# A nanobody against phosphoribosyl-ATP pyrophosphatase: substitutions at an acidic helical site

Asp75 of the target stood at the centre of this site. In the starting model, four binder residues reached it: Lys52, Arg53 and Arg54 through salt bridges, and Leu101 through packing. The target was phosphoribosyl-ATP pyrophosphatase, a bacterial enzyme of histidine biosynthesis, and Asp75 shared its helical surface with other acids, among them Glu46, Glu49, Asp68 and Glu72. Beside them lay a less charged area around Tyr27 and Tyr78, and a loop containing Asn25.

The binder was a nanobody, numbered sequentially along the chain shown. Its second binding loop (CDR2) supplied a row of basic residues, Lys52, Arg53, Arg54 and Arg57, that faced the acids. Its third loop (CDR3) covered the tyrosines and Asn25. The structures and the effects on binding described here all came from computer prediction; none was measured, so they are best read as reasonable guesses.

Target sequence: MSKNQLTLEELFALIQDKIARKEKNSYSYELAKEGVEKISRKIGEEALEVIIATFINDKKSSKKTRSDLIGEVCDLFYHSLVLLASQKIELSEIFLEFEKRNKKKK

Starting design: QVQLQESGGGLVQPGGSLRLSCAASGFTLSDYDMRWYRQAPGEEREFVAFIKRRSGRTNYADSVKGRFTISRDNGKNTLYLQMNSLKPEDTAVYFCVAQDLMHPNSWGQGTQVTVSS

Each design below carried one or two substitutions and was compared with the best design so far, which at the outset was the starting design.

1. Gly56Ser was made in CDR2. Should this substitution be made, recognition of the target was predicted to deteriorate, so the starting design stayed in place. Neither the original glycine nor the new serine made a steady contact with the target. The visible change was next door, where the binder's Ser55 lost its hydrogen bond to Glu49 of the target. That loss may have contributed, but the contacts gave no fuller explanation.

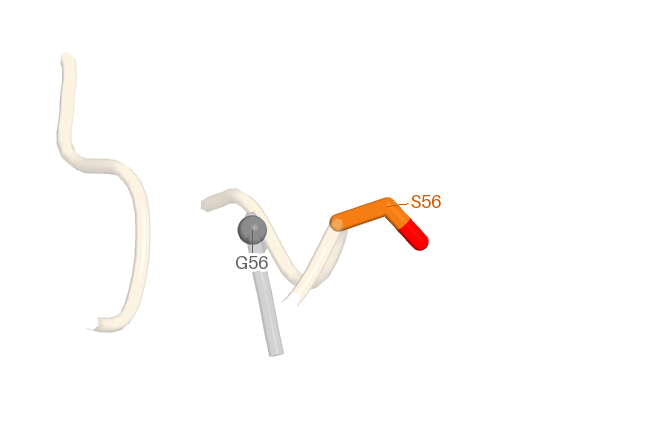
Close-up of Gly56Ser, with the old side chain in gray and the new one in orange; target residues are shown in blue in these views, but none is close enough to be drawn here. Here and below, any dashes link polar atoms that lie close in one sampled model; only those that persist from model to model count as bonds in the text.

2. Asn105Leu was made in CDR3. After this substitution, the binder was predicted to bind about as before, and the change was not carried forward. Asn105 had packed against the target's Asn25 and paired with it backbone to backbone. Leu105 kept the backbone pairing but lost the packing. Elsewhere, Met102 lost its backbone hydrogen bond to Lys18 of the target, and the binder's Asp33 came near Glu46, a like charge. The near tie was plausible because the pairing retained at this position did not depend on the side chain.

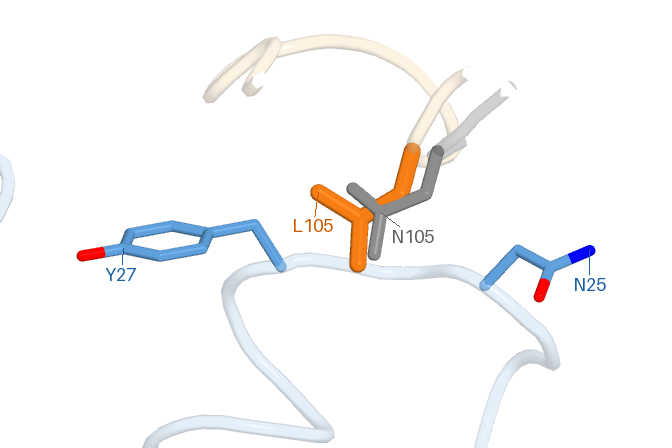
Close-up of Asn105Leu, with the target's Asn25 and Tyr27.

3. Ser30Arg was made in the first binding loop (CDR1). Versus the best design so far, this variant was predicted to be the stronger binder, and it became the new best. Ser30 had made no steady contact with the target. Arg30 formed a salt bridge with the target's Asp68, although it also sat close to Lys64, which carries the same charge. The likely reason was the new pairing of opposite charges at a position that had previously contributed nothing.

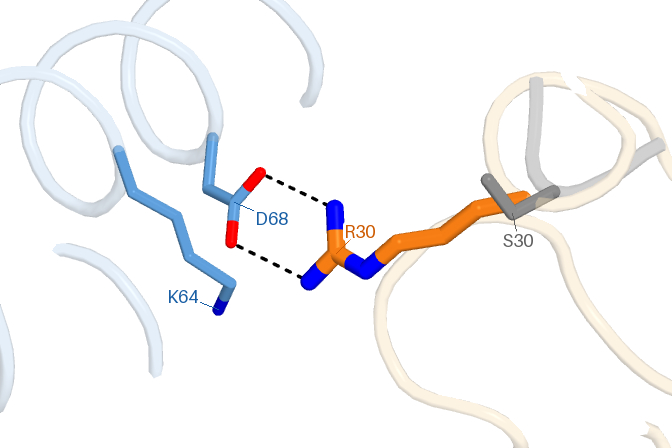
Close-up of Ser30Arg, with the target's Lys64 and Asp68.

4. Asp100Val was made in CDR3. The binder carrying this substitution was predicted to underperform the best design so far, which therefore remained the Ser30Arg design. Asp100 had only grazed Tyr27 of the target, and Val100 made no steady contact at all. Met102 also lost its backbone hydrogen bond to Lys18, but the same loss had accompanied the near tie of Asn105Leu. The contacts therefore left this result largely unexplained.

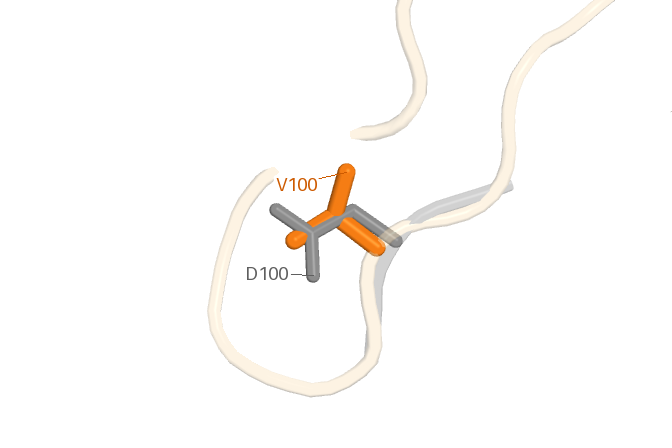
Close-up of Asp100Val, with no target residue close enough to be drawn.

5. Leu101Trp was made in CDR3. Under this substitution, the interface with the target was expected to become weaker, and the change was dropped. Leu101 had packed against the target's Tyr27, Asp75, Tyr78 and His79, with a backbone hydrogen bond to Tyr78. Trp101 packed only on Cys74 and Tyr78, and the backbone bond was gone. There were gains nearby: Met102 reached Leu6, while Asn105, through its backbone, and Trp107 each formed a hydrogen bond to Asn25. Against these, Met102 left Tyr78 and Arg54 lost its salt bridge with Glu72. The larger aromatic ring probably did not fit the space that leucine had filled.

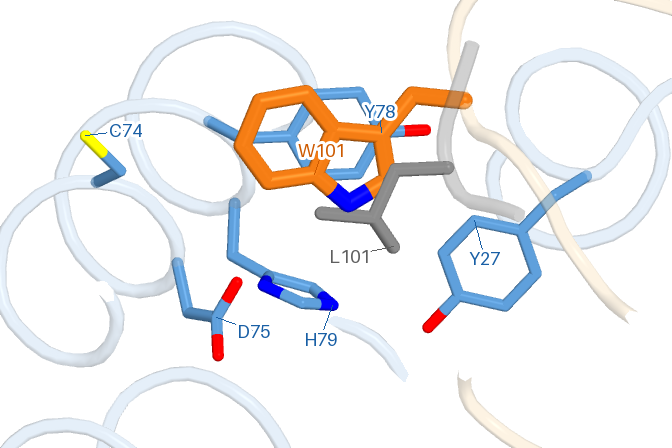
Close-up of Leu101Trp, with the target's Tyr27, Cys74, Asp75, Tyr78 and His79.

6. Arg57Gln was made in CDR2. For this variant, the interface with the target was predicted to hold about equally well, and the best design so far was kept. Arg57 had held a salt bridge with the target's Glu49, whereas the uncharged Gln57 made only slight contact with it. The neighbouring basic residues shifted: Lys52 took up a salt bridge with Glu49 while losing the one with Glu72, and Arg53 gained one with Glu46. Those new charge pairings may have compensated for the one removed.

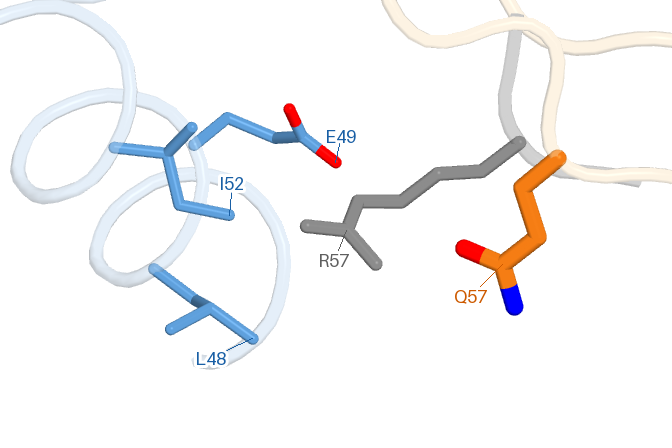
Close-up of Arg57Gln, with the target's Leu48, Glu49 and Ile52.

7. Arg54His in CDR2 and Asn105Leu in CDR3 were made together. Should both be made, recognition of the target was predicted to deteriorate, and neither was carried forward. Arg54 had packed on Asp68 and Gly71, bonded to the backbone of Gly71, and formed salt bridges with Glu72 and Asp75. His54 retained only the packing on Asp68. Leu105 again kept the backbone pairing with Asn25, and Met102 again lost its bond to Lys18. Because Asn105Leu alone had come out nearly level in an earlier background, suspicion fell on the loss of arginine's charge pairings, though the pair did not prove it.

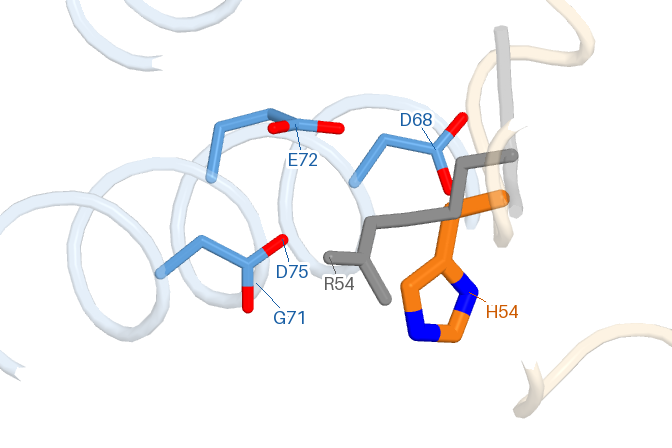
Close-up of Arg54His, with the target's Asp68, Gly71, Glu72 and Asp75.

8. Arg30His in CDR1 and Leu101Arg in CDR3 were made together. After these substitutions, the binder was predicted to bind more loosely, and the best design so far was unchanged. His30 made no steady contact, so the salt bridge with the target's Asp68 was lost. Arg101 gained a salt bridge with Asp75 and still packed on Tyr27 and Tyr78, but gave up His79 and the backbone bond to Tyr78. Asn105 packed on Asn25 again, while Arg54 lost its contacts with Gly71 and its salt bridge with Glu72. One new charge pair probably did not repay these losses, and the two substitutions could not be judged separately.

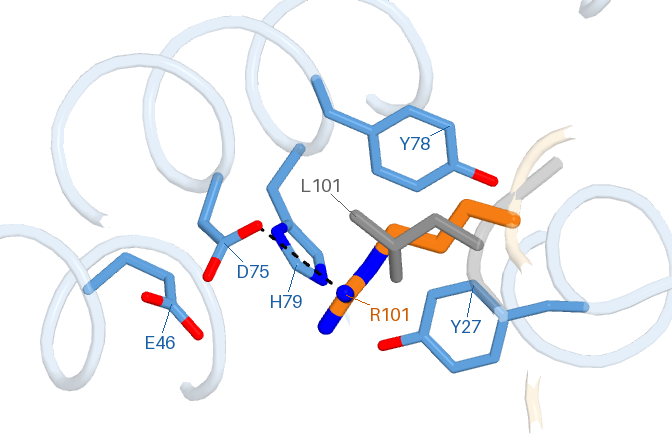
Close-up of Leu101Arg, with the target's Tyr27, Glu46, Asp75, Tyr78 and His79.

9. Arg30Asp was made in CDR1. Versus the best design so far, this variant was predicted to be the weaker binder, and Arg30 was retained. The salt bridge from position 30 to the target's Asp68 disappeared, and Asp30 made only slight contact with Lys64. Arg54 formed a salt bridge with Asp68 instead, losing its contacts with Gly71 and its salt bridge with Glu72, while Arg57 packed on Glu49. The likely reason was charge: the substitution put an acid where a base had paired with an acid.

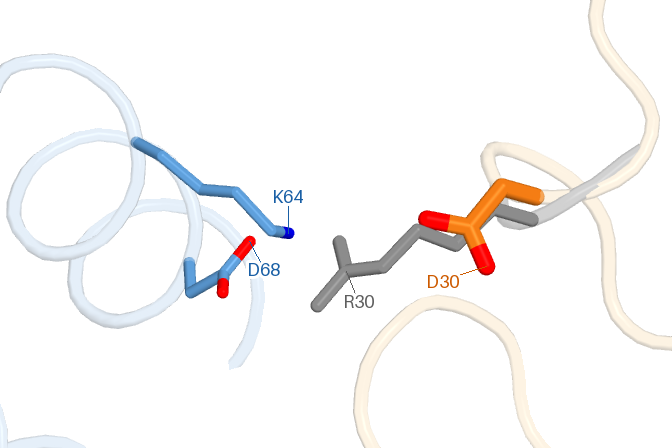
Close-up of Arg30Asp, with the target's Lys64 and Asp68.

10. Lys52Arg was made in CDR2. The binder carrying this substitution was predicted to outperform the best design so far and replaced it. Lys52 had formed salt bridges with the target's Glu46, Glu72 and Asp75 and packed on Glu45 and Glu49. Arg52 formed them with Glu46, Glu49 and Glu72 and still packed on Glu49, while the neighbouring Arg53 gained a salt bridge with Glu46. Both side chains are positively charged, so the benefit did not come from added charge. Arginine's broader charged group, able to form more hydrogen bonds, may have suited this cluster of acids better.

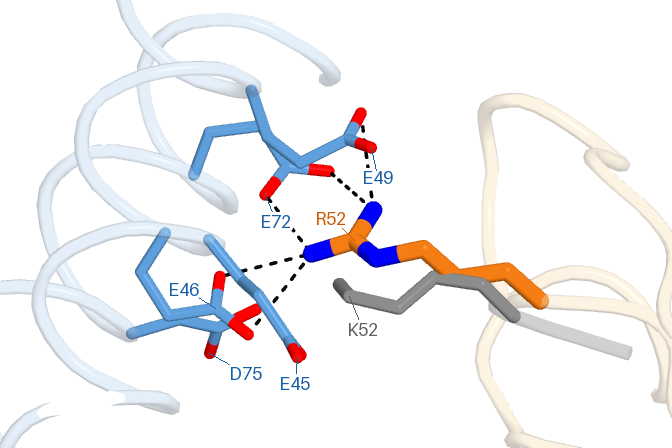
Close-up of Lys52Arg, with the target's Glu45, Glu46, Glu49, Glu72 and Asp75.

11. Leu101Thr was made in CDR3. Under this substitution, the interface with the target was expected to become weaker, and Leu101 was kept. Thr101 still packed on the target's Tyr27 and Tyr78 and held the backbone hydrogen bond to Tyr78, but it no longer touched Asp75 or His79. Met102 lost its backbone bond to Lys18, while Arg30 now packed on Lys64. Threonine is smaller and more polar than leucine, which probably reduced the packing here.

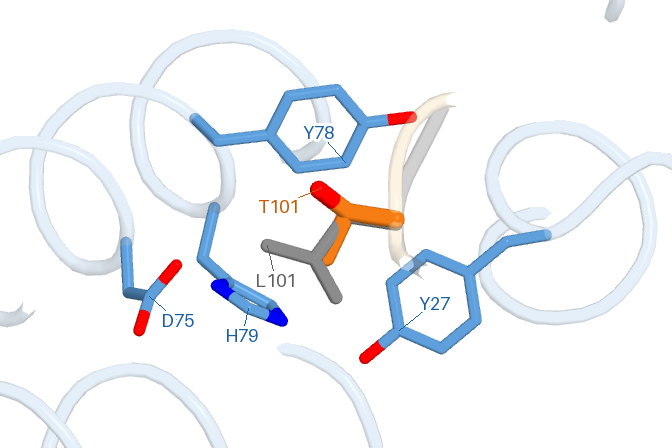
Close-up of Leu101Thr, with the target's Tyr27, Asp75, Tyr78 and His79.

12. Arg53Asn was made in CDR2. For this variant, the interface with the target was predicted to be far worse, and the substitution was not kept. Arg53 had formed salt bridges with the target's Glu46 and Asp75, whereas Asn53 made no steady contact. Arg52 picked up a salt bridge with Asp75, but both it and Arg35 came close to the like-charged Lys42. The large drop most likely reflected the loss of a positive charge that had paired with two acids, which Arg52 did not make good.

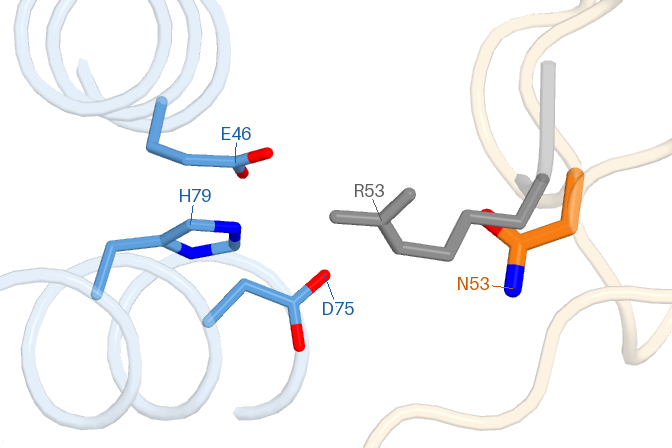
Close-up of Arg53Asn, with the target's Glu46, Asp75 and His79.

13. Arg53Tyr in CDR2 and Leu101Ala in CDR3 were made together. Should both be made, recognition of the target was predicted to deteriorate greatly, and the best design so far stood. The model did not place either new side chain reliably, so no new contacts could be read. The old ones were Arg53's salt bridges with Glu46 and Asp75, and Leu101's packing on Tyr27, Asp75, Tyr78 and His79 with its backbone bond to Tyr78. Losing the charge at position 53 would fit the result of Arg53Asn, but the share due to alanine remained unknown.

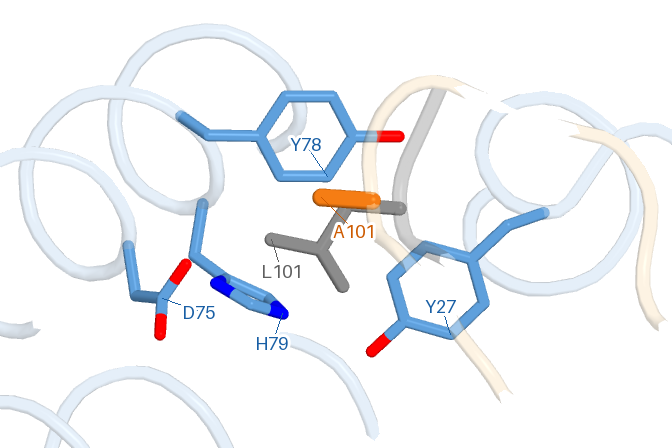
Close-up of Leu101Ala, with the target's Tyr27, Asp75, Tyr78 and His79.

14. Arg52Lys and Ser55Thr, both in CDR2, were made together. After these substitutions, the binder was predicted to bind far more loosely, and both were discarded. Lys52 kept salt bridges with the target's Glu46 and Glu72 but lost its contacts with Glu49. Thr55 made only slight contact with Glu49 and Glu72, little more than Ser55 had made with Glu49. Asn105 gained a backbone hydrogen bond to Asn25. The weaker hold on Glu49 may have mattered, but the contacts did not account for so large a drop, nor did they divide it between the two changes.

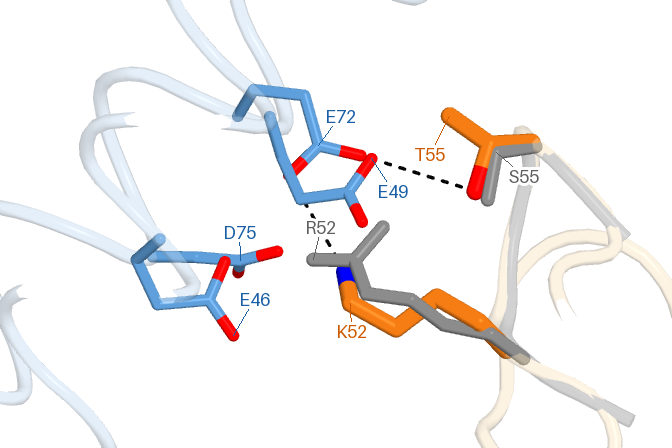
Close-up of Arg52Lys and Ser55Thr, with the target's Glu46, Glu49, Glu72 and Asp75.

15. Ser55Arg in CDR2 and Leu101Thr in CDR3 were made together. Versus the best design so far, this variant was predicted to be the stronger binder, and both substitutions were carried forward. Arg55 formed a salt bridge with the target's Glu49 and packed on Ile52, where Ser55 had made only slight contact. Arg52 added a salt bridge with Glu45, and Arg53 packed on Asp75 though it neared Lys42. On the other side, Arg57 lost its salt bridge with Glu49, Met102 left Tyr78, and Thr101 kept only its packing on Tyr27 and Tyr78. Leu101Thr alone had been predicted to weaken this same parent, so the gain most likely came from Arg55 and its added charge pairing.

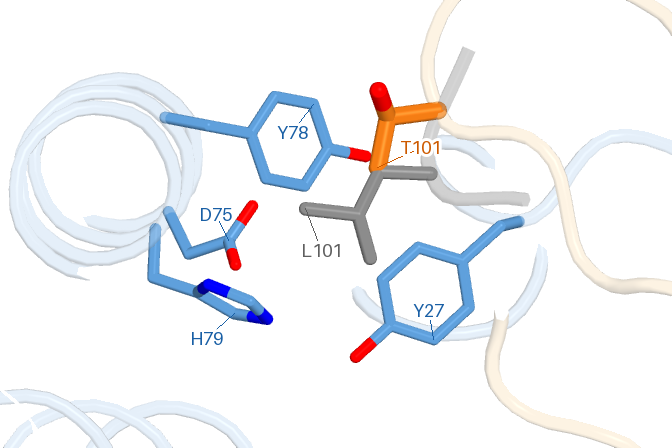
Close-up of Leu101Thr in the design that also carried Ser55Arg, with the target's Tyr27, Asp75, Tyr78 and His79.

16. Arg55Tyr and Arg57Lys, both in CDR2, were made together. The binder carrying them was predicted to underperform the best design so far, and neither was adopted. Tyr55 packed on the target's Ile52, Ala53 and Ile56 but gave up the salt bridge with Glu49. Lys57 made no steady contact, so Arg57's salt bridge with Glu45 was lost, as was the one from Arg52 to Glu45. The extra nonpolar packing probably did not make up for the missing charge pairs, although the two substitutions were not separated.

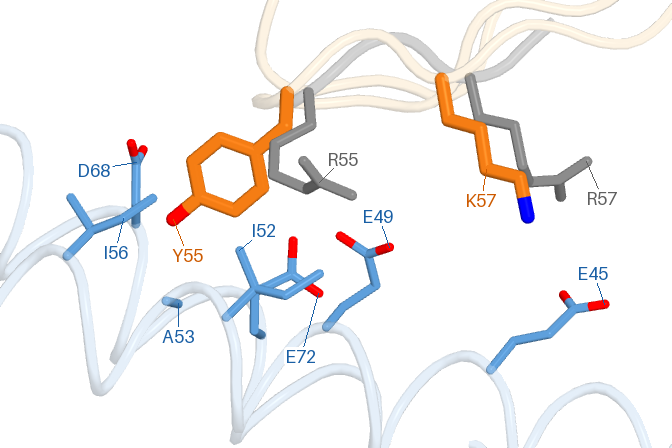
Close-up of Arg55Tyr and Arg57Lys, with the target's Glu45, Glu49, Ile52, Ala53, Ile56, Asp68 and Glu72.

The best design overall was the fifteenth, which carried Ser30Arg, Lys52Arg, Ser55Arg and Leu101Thr. It was predicted to bind far better than the starting design.

Final design: QVQLQESGGGLVQPGGSLRLSCAASGFTLRDYDMRWYRQAPGEEREFVAFIRRRRGRTNYADSVKGRFTISRDNGKNTLYLQMNSLKPEDTAVYFCVAQDTMHPNSWGQGTQVTVSS

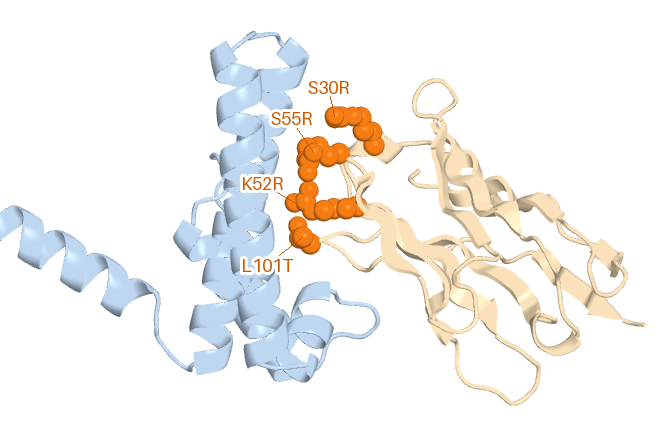
The whole final complex, with the target in pale blue, the binder in pale orange, and the side chains that differ from the starting design as orange spheres.

What this target wanted from a binder, according to the predictions, was a row of arginines set against its acidic helices. Position 53 had the clearest case: arginine bridged Glu46 and Asp75, and asparagine there was predicted to be severely damaging. Position 52 favored arginine over lysine, facing Glu46, Glu49 and Glu72. Position 30 favored arginine opposite Asp68, with aspartate a poor choice and histidine doubtful, since it was tried only alongside another change. Position 55 appeared to favor arginine near Glu49, while threonine and tyrosine there appeared only in weaker pairs. Arginine at 54 also looked worth keeping for Glu72 and Asp75, though histidine was never tested alone. Position 57 was more forgiving: glutamine cost little in an earlier background, and lysine was tried only in a pair.

In CDR3, the predictions favored a modest side chain at position 101, against Tyr27 and Tyr78. Leucine was predicted to outperform both tryptophan and threonine when each was tested alone, so restoring leucine beside Arg55 is an untested combination worth examining. Position 105 tolerated leucine, probably because its backbone held Asn25, whereas Asp100 and Gly56 were better left alone, for reasons the contacts did not make clear. Above all, the predictions advised against removing positive charge where the binder meets the acids, or placing negative charge there.